# An antibody Fv against archaeal adenosylmethionine decarboxylase

The target is adenosylmethionine decarboxylase from Archaea: MNGQHFILDAVCGTEERAKLDDEKLMQKVLSELPDVIKMNKLAAPFIVRGAEHNPGLTGVAIIETSNIVLHTFTETGKFSLDIFSVRQIDEEKVLEYMREKFNFKILRRNMFERL

The starting Fv, its heavy and light chains each numbered sequentially: VH: QVQLPESGPRLVKPSETLSLTCSVSGESVDARYARNTWIRQHPGKGLEWIGNIYYRGLTLYSPSLKTRLTISIDTSKNQFYLRLNSATAADTAVYYCARRSSSSSDSSSGNGGMDVWGQGTTVTVSS VL: DIVMTQSPLSLPVTPGEPASISCRSSQSLDDDDYFKYLDWYLQKPGQSPQLLIYLVSKRASGVPDRFSGSGSGTYFTLKISRVEAEDVGVYYCMQTSFDGSTFGQGTKVEIK

The two are predicted to dock like this:
């Protein structure tokens, strides 16, 4: 069994920054991404709004033996996506999904073997 | 229904500041997915994008105008504004405000077009 | 800065016949770096511009289905399947990218 950890750091343009502050959109993304990576959710996503001096959202999807974390940074237009899975992650499907929801430039992406 | 009347002086002297107001009715000027836009059209010419102002006051300006240009918003009056400093005769045009209506936007679809336009106001820069 | 070039600049038409307008961008609008949006606008004589098409091919509310948009990369087309007299005016494409928007120079459509 080869688990994986996918990391994506990205930046959105001005057109997209309002999406990074939208709790409903983050809820949708974290509810749908487990299906993209073929994993079962264990709970509804947990989402917290950052303090006024660090505006943005942090959300966590808790899934069977795995997790997804999404951070957004509304002043800079950046987001950071982390996916840990006990299975192989279809990176291209994850990117395709994220491209459907957000328009962004990739700053960094990495795939690491785990477990 | 969203409406966007433009207002401001129709005659501006050279070197003075061109100032216009767009009043937004039917939606909040600062709605999350609104895009508030200034566009102009010189006599007998095509459309020229001037700039946008978005949620929380983020702006994007045409590079050719950026050094003279300020776009701002007043949420208490539900208005957005154009200031173009150091006006010249080359700034003579019809000025439009336009907007992506928040009611037509889908947070999952990305960018909608400018589906609401003001009637336009002619500004002449002349001595 | 992305330059949008329209062709033709003047398009005389006969009612009932099809018409086609092209728009070419100086950079790809759908590369992997950042997706760029493409709209089409019509300015009828004496009127403000109105949105026809957004996201390359989606018709705005109330726009007749005789209007269609297509294209990818650097080449985009607006088609009118059967021109009507009310379709006269100047048609503009517009791109929106990371750095802002630019219009094409316009295509004047008029009855022969």
């Amino acid at each position: 069994m080869n688990g994986q950890h996918f990391i994506l750091d990205a930046v959105c343009g001005t057109e997209e920054r309002a999406k990074l502050d939208d709790e409903k959109l983050m809820q949708k993304v974290l509810s749908e991404l487990p299906d993209v990576i073929k994993m079962n959710k264990l709970a509804a996503p947990f989402i917290v709004r950052g303090a006024e001096h660090n505006p943005g959202l942090t959300g966590v999807a808790i899934i069977e033996t795995s997790n997804i974390v999404l951070h957004t940074f509304t002043e800079t237009g950046k987001f950071s996506l982390d996916i840990f899975s006990v299975r192989q992650i279809d990176e291209e499907k994850v990117l395709e999904y994220m491209r459907e929801k957000f328009n962004f430039k990739i700053l960094r992406r990495n795939m690491f073997e785990r477990l | 229904q969203v409406q966007l009347p433009e207002s401001g002086p129709r005659l501006v002297k050279p070197s003075e500041t061109l100032s216009l107001t767009c009043s937004v009715s039917g939606e909040s000027v600062d709605a999350r997915y609104a895009r508030n836009t200034w566009i102009r059209q010189h006599p007998g010419k095509g459309l020229e994008w001037i700039g946008n102002i978005y949620y929380r006051g983020l702006t994007l300006y045409s590079p050719s105008l950026k050094t003279r240009l300020t776009i701002s918003i007043d949420t208490s009056k539900n208005q957005f504004y154009l200031r173009l400093n150091s006006a010249t005769a080359a700034d003579t045009a019809v000025y439009y405000c336009a907007r992506r209506s928040s009611s037509s936007s889908d947070s999952s679809s990305g960018n909608g077009g400018m589906d609401v336009w003001g009637q336009g106001t002619t500004v002449t820069v002349s001595s | 800065d992305i330059v949008m070039t329209q062709s033709p600049l003047s398009l005389p038409v006969t009612p009932g016949e099809p018409a086609s307008i092209s728009c070419r961008s100086s950079q790809s609008l759908d590369d992997d770096d950042y997706f760029k949006y493409l709209d089409w606008y019509l300015q009828k004589p004496g009127q403000s511009p109105q949105l026809l098409i957004y996201l390359v091919s989606k018709r705005a509310s109330g726009v007749p289905d005789r209007f269609s948009g297509s294209g990818s990369g650097t080449y985009f087309t607006l088609k009118i399947s059967r021109v009507e007299a009310e379709d006269v005016g100047v048609y503009y494409c517009m791109q929106t990218s990371f750095d802002g928007s630019t219009f094409g120079q316009g295509t004047k459509v008029e009855i022969k």

Every structure and every effect on binding described here comes from computation, not from experiment.

## Heavy CDR3 and its neighbors

The first mutant is heavy R100K + heavy G110S + light F35L. In the starting design, heavy R100 forms a salt bridge with target E15, heavy G110 grazes target E16 and K19, and light F35 makes a backbone hydrogen bond to target N103. Association with the target is predicted to be favored over the starting design, so this mutant becomes the template, the design on which further mutations are made.

Heavy S110 now packs against target E15 and hydrogen-bonds to E16. Light L35 keeps the backbone bond, while heavy K100 only brushes target E15. Heavy R32 loses its salt bridge to target D21, and heavy Y54 its hydrogen bond to target E15. A small polar group beside the glutamates may explain the gain, but the serine is not tested alone.

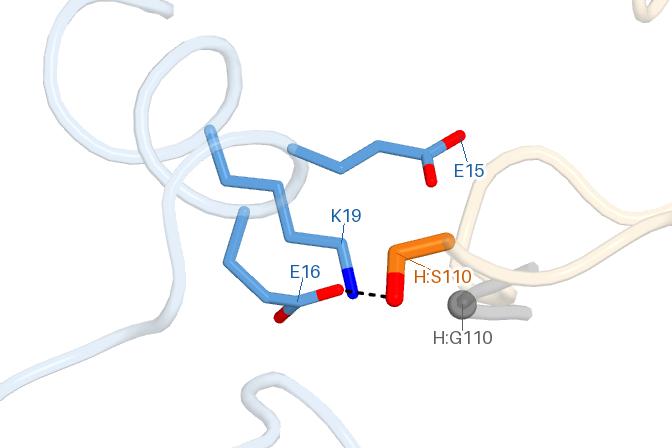
Heavy G110S near target E15, E16 and K19, with the old side chain gray, the new one orange and target residues blue. Throughout, dashed lines are the polar contacts of just the one model drawn; the text follows the consensus of the predictions, so the two can differ.

Heavy R35N + heavy S108Y + light D32E alters a salt bridge and backbone contacts together. Heavy R35 pairs with and packs against target E15, while heavy S108 and light D32 make backbone hydrogen bonds to target K19 and R99, respectively. Once these mutations are introduced, the Fv becomes a much weaker binder in the model, and the template stays.

The backbone bonds survive, and heavy Y108 adds packing on target L25, but heavy N35 has no lasting contact. The likeliest cause is that a short, neutral amide cannot replace arginine's reach and charge.

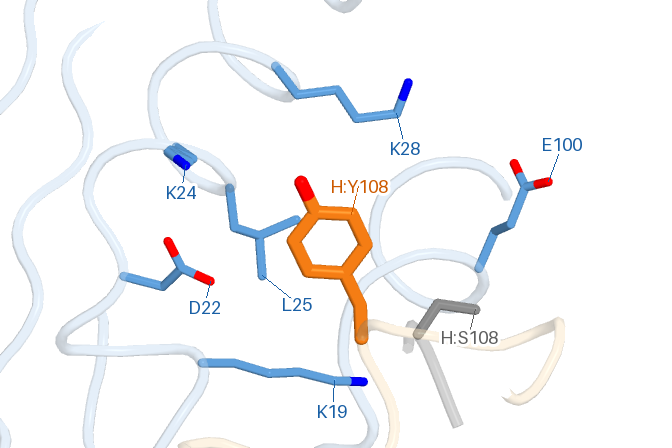
Heavy S108Y with target K19, D22, K24, L25, K28 and E100.

## Light CDR1 and heavy CDR2

Light Y34N replaces a tyrosine that lies against target G13, N103, F104 and K105 and hydrogen-bonds to the G13 backbone. In this variant, the predicted interaction is weakened, and the mutation is dropped.

Light N34 merely skims target R99 and N103. Heavy R32 and Y54 recover their earlier polar contacts, without making up the loss. Glycine leaves the target's backbone exposed, and a broad ring with a hydroxyl probably covers that surface better than a small amide can.

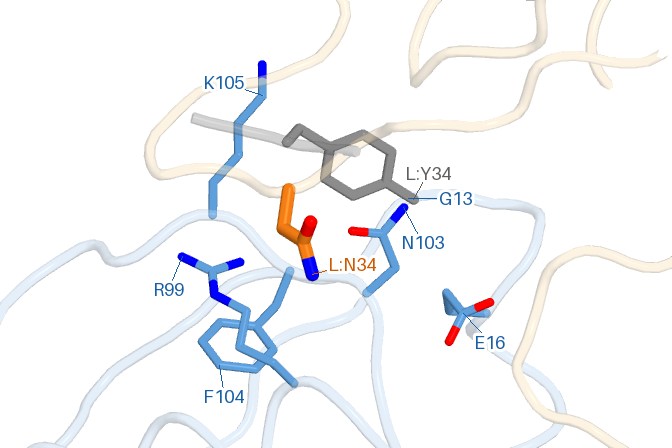
Light Y34N with target G13, E16, R99, N103, F104 and K105.

Next comes heavy L58D + heavy S110G + light L35Y. Heavy L58 rests on target R17, heavy S110 contacts target E15 and E16, and light L35 bonds through the backbone to target N103. Taken together, the mutations appear binding-neutral in the prediction, so the template is unchanged.

Heavy D58 gains a salt bridge with target R17, and light Y35 adds packing on target N103, while heavy G110 loses the serine's contacts. Gains and losses may cancel. An exposed salt bridge can also be worth little, because both charges must give up contact with water.

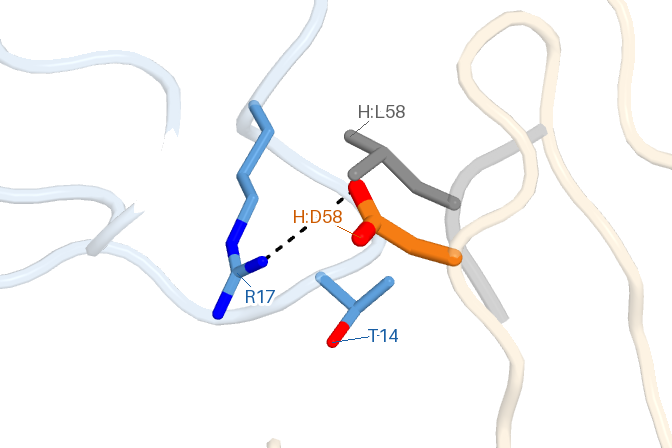
Heavy L58D beside target T14 and R17.

Heavy L60F enlarges a leucine that packs against target T14. For the Fv carrying it, predicted association is strongly disfavored relative to the template, and the leucine stays.

The model finds no reliable binding arrangement, so there are no new contacts to read. A rigid ring may be too bulky here, either for the target surface or for the antibody's own packing.

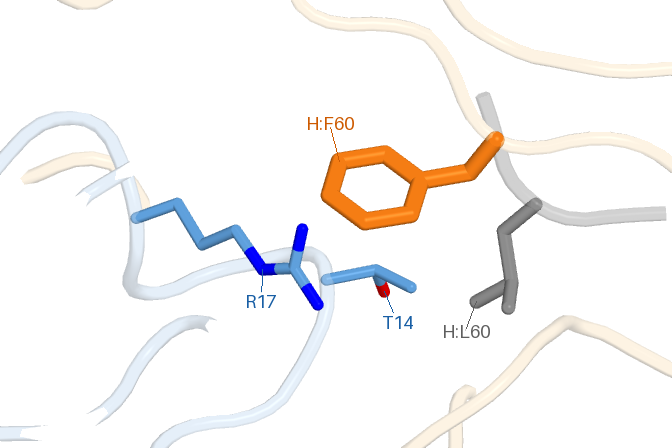
Heavy L60F near target T14 and R17.

## The light-chain loops and the region around target E15

Heavy K100R + light D32Y + light D33W restores an arginine and swaps acidic residues for aromatic ones. Heavy K100 only brushes target E15, light D32 makes a backbone bond to target R99, and light D33 packs and forms a salt bridge with target K105. With these mutations, the Fv is expected to be a weaker binder, and none is kept.

Heavy R100 regains its salt bridge to target E15. However, light Y32 hardly reaches target K105, and light W33 settles on target G13 and N103. Light Y34 loses its bond to target G13 and its packing on N103 and K105. The new rings seem to displace the tyrosine, and removing the aspartates may also cost attraction to this basic patch.

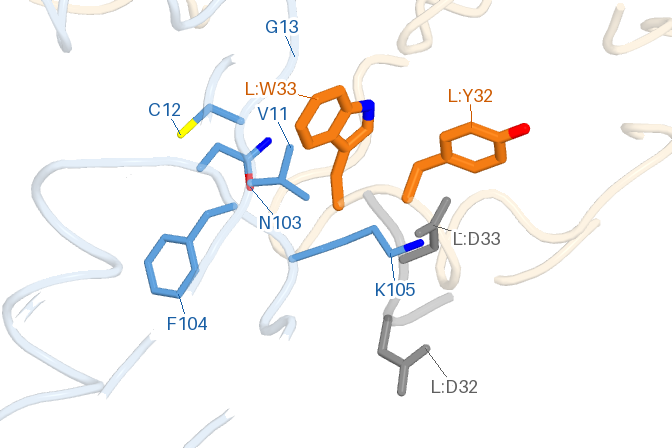
Light D33W and D32Y by target V11, C12, G13, N103, F104 and K105, with the old binder laid onto the new pose.

Heavy R35D + light Y34E + light F98W changes the arginine paired with target E15, the tyrosine covering target G13 and N103 to K105, and a phenylalanine packed on target V11, C12, G13 and K105. In this variant, the modelled interaction is greatly weakened, and the template stands.

No dependable pose emerges. An aspartate at heavy 35 would be expected to repel target E15, and a glutamate at light 34 removes the ring. Either could be enough, so this says little about the tryptophan.

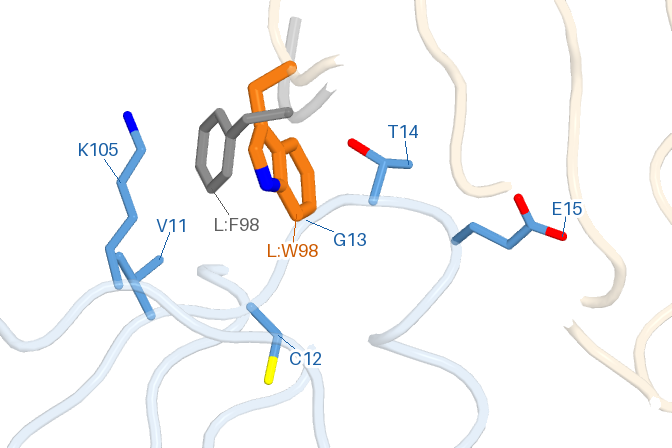
Light F98W near target V11, C12, G13, T14, E15 and K105, with the variant laid onto the earlier design's pose.

Light L35F returns the original residue to a position whose only contact is a backbone hydrogen bond to target N103. Taken on its own, it appears to favor binding in the model, and this mutant becomes the template.

The local contact is unchanged, although heavy R32 now packs on target D21 and restores their salt bridge. That bridge also returned in mutants that did not improve, so the contacts do not fully explain the result. The ring may support the shape of light CDR1. The reversion also suggests that the first mutant's gain came from its heavy-chain mutations.

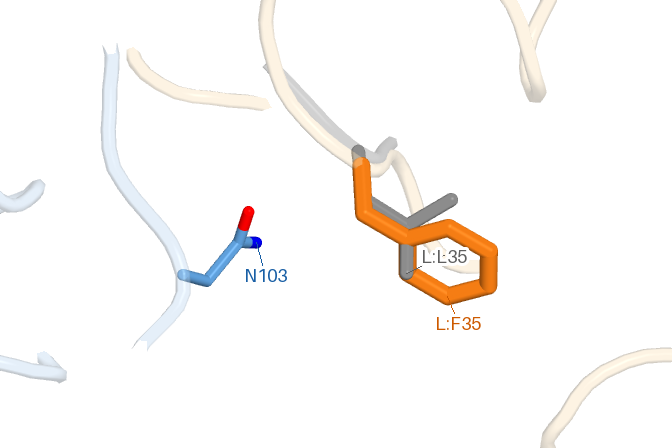
Light L35F beside target N103.

In heavy R35H + heavy S109N + light Y34I, the outgoing residues are the arginine paired with target E15, a serine grazing target K19, and the tyrosine packed on target N103, F104 and K105. Predicted association is heavily disfavored relative to the template, which is retained.

The model cannot place this Fv with confidence. Histidine is shorter than arginine and mostly uncharged, while isoleucine is hydrophobic but has neither a flat face nor a hydroxyl. Both are plausible causes, though their effects cannot be separated from each other or from the asparagine's.

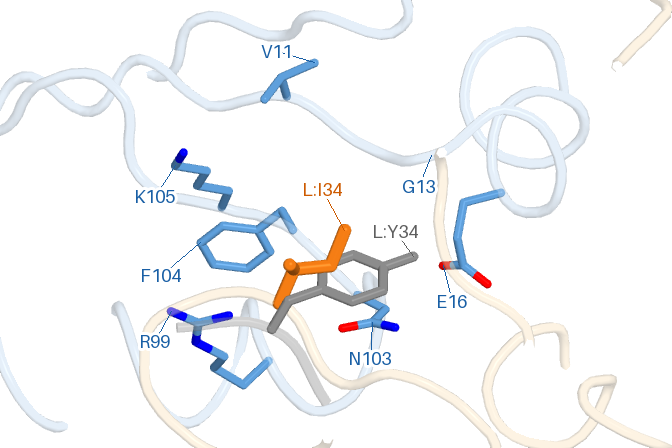
Light Y34I with target V11, G13, E16, R99, N103, F104 and K105.

## Heavy CDR2, heavy CDR3 and the target's charged helix

Heavy G112H adds a side chain where the glycine makes no sustained contact with the target. Once it is introduced, the Fv becomes a tighter binder by prediction, and the histidine joins the template.

Heavy H112 makes no sustained contact either, so contacts do not explain the gain. Replacing a glycine restricts the backbone, which might help this long, flexible loop hold a useful shape.

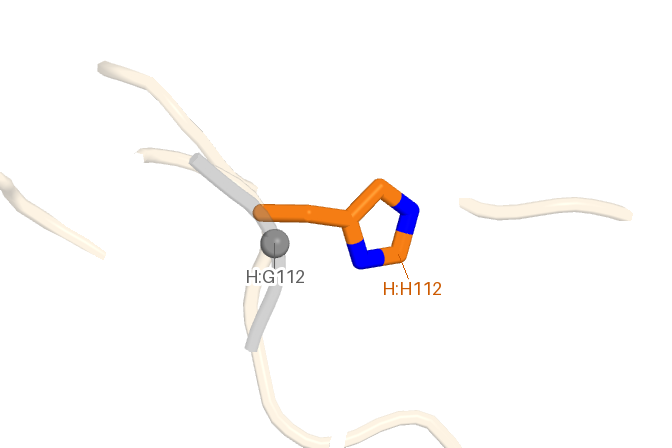
Heavy G112H, with no target residue close enough to be drawn.

Heavy Y54F removes the hydroxyl from a ring that packs against target T14 and E15. In this variant, the computed interaction is weakened, so the tyrosine remains.

Heavy F54 packs on the same residues. Elsewhere, light Y37 gains a hydrogen bond to target E16, and light Y34 loses its bond to the target G13 backbone. The heavy Y54 hydroxyl bonds to target E15 in several earlier models, though not in this template's, so an intermittent polar contact may be what is lost.

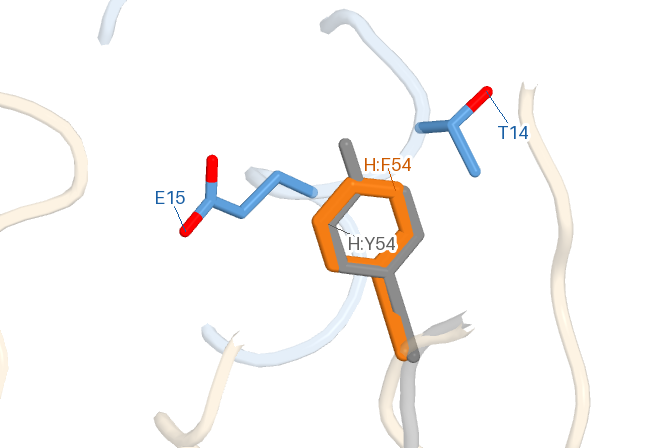
Heavy Y54F against target T14 and E15.

Heavy R56K + heavy S107K + light Y37R puts a basic residue at each site. Heavy R56 forms a salt bridge with target D21 but sits near the like-charged target R49. Heavy S107 makes a backbone bond to target K19, and light Y37 hydrogen-bonds to target N103. As a set, the mutations appear to favor binding in the prediction, and all enter the template.

Heavy K56 keeps the bridge to target D21 without the close approach to R49, and heavy K107 just reaches target E100. Light R37 forms a salt bridge with target E15, while heavy K100 loses the one it had acquired there. Heavy Y55 gains contacts with target D21, and heavy S105 with target K19. Better-placed positive charge is a reasonable explanation, but no single mutation can take the credit.

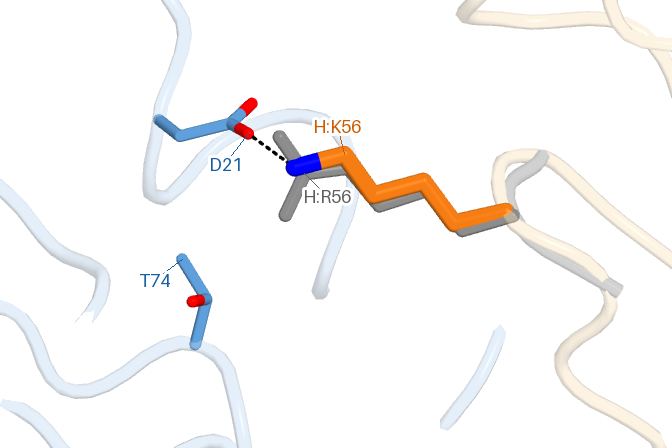
Heavy R56K with target D21 and T74.

Heavy K56P + heavy L58Y + light Y34H replaces the lysine paired with target D21, the leucine on target R17, and the tyrosine that packs and hydrogen-bonds around target G13 and N103. For this Fv, modelled association is far less favorable than for the template, and the mutations are discarded.

No trustworthy pose is found. Proline removes a charge and may distort heavy CDR2, while histidine offers a smaller ring than light Y34. The share of heavy L58Y is unknown.

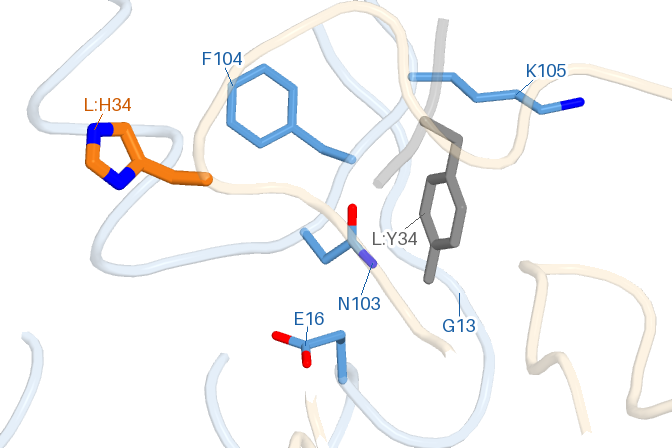
Light Y34H near target G13, E16, N103, F104 and K105, with the variant laid onto the earlier design's pose.

Heavy S110W enlarges a serine that by now only skims target E15, E16 and K19. With the tryptophan in place, the Fv is predicted to be a weaker binder, and the serine is kept.

Heavy W110 hydrogen-bonds to target E16 and packs on E16, K19 and K101. Meanwhile, heavy Y55 loses its packing on target D21, and heavy S105 its packing on target K19. The bulky ring probably makes its own contacts at the expense of the surrounding fit.

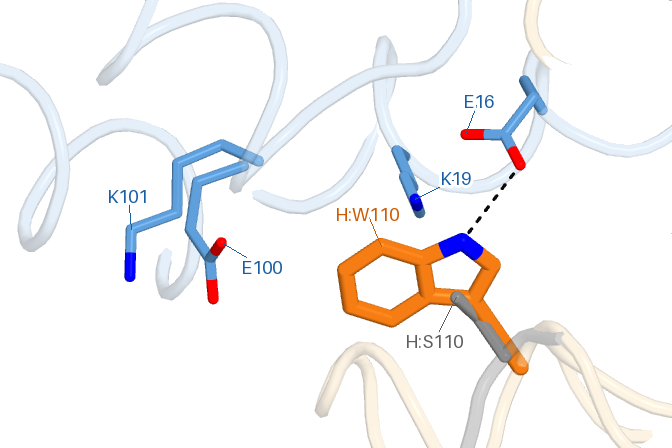
Heavy S110W among target E16, K19, E100 and K101.

## What this target wants from a binder

The best design carries heavy R56K + R100K + S107K + G110S + G112H together with light Y37R. It has a confidently modelled interface and is predicted to bind far better than the starting Fv.

Its sequence is: VH: QVQLPESGPRLVKPSETLSLTCSVSGESVDARYARNTWIRQHPGKGLEWIGNIYYKGLTLYSPSLKTRLTISIDTSKNQFYLRLNSATAADTAVYYCARKSSSSSDKSSSNHGMDVWGQGTTVTVSS VL: DIVMTQSPLSLPVTPGEPASISCRSSQSLDDDDYFKRLDWYLQKPGQSPQLLIYLVSKRASGVPDRFSGSGSGTYFTLKISRVEAEDVGVYYCMQTSFDGSTFGQGTKVEIK

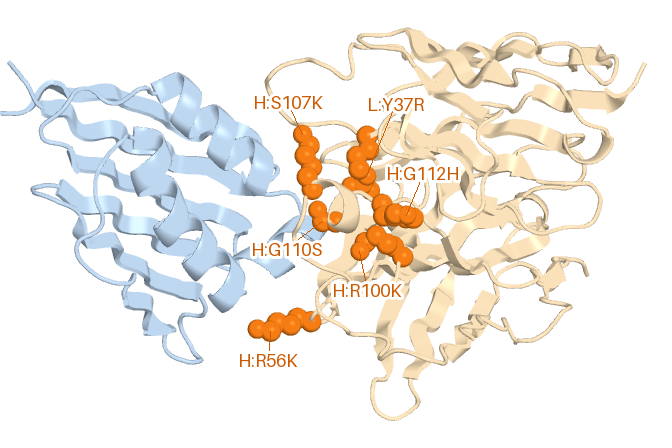
The whole final complex, with the target pale blue, the binder pale orange and side chains that differ from the start as orange spheres.

The predictions favor long, positively charged side chains facing the target's acidic residues. Heavy R35 and light R37 pair with target E15, and heavy R32 and K56 with target D21. Every mutant lacking heavy R35 fares much worse, although each carries other mutations too. Heavy Y33, Y54 and Y55 pack along the same stretch of target, and the model prefers tyrosine to phenylalanine at heavy 54.

Around target G13 and N103 to K105, the predictions favor aromatic packing with an acidic neighbor. Light Y34 is central, as no mutant replacing it matches its template. Light F98 packs alongside, light D33 pairs with target K105, and phenylalanine is preferred to leucine at light 35.

The model also favors histidine over glycine at heavy 112, away from the target. It argues against phenylalanine at heavy 60, tryptophan at heavy 110 and, less certainly, large rings at light 32 and 33. Added contacts do not reliably improve predicted binding, particularly when they disturb those already in place.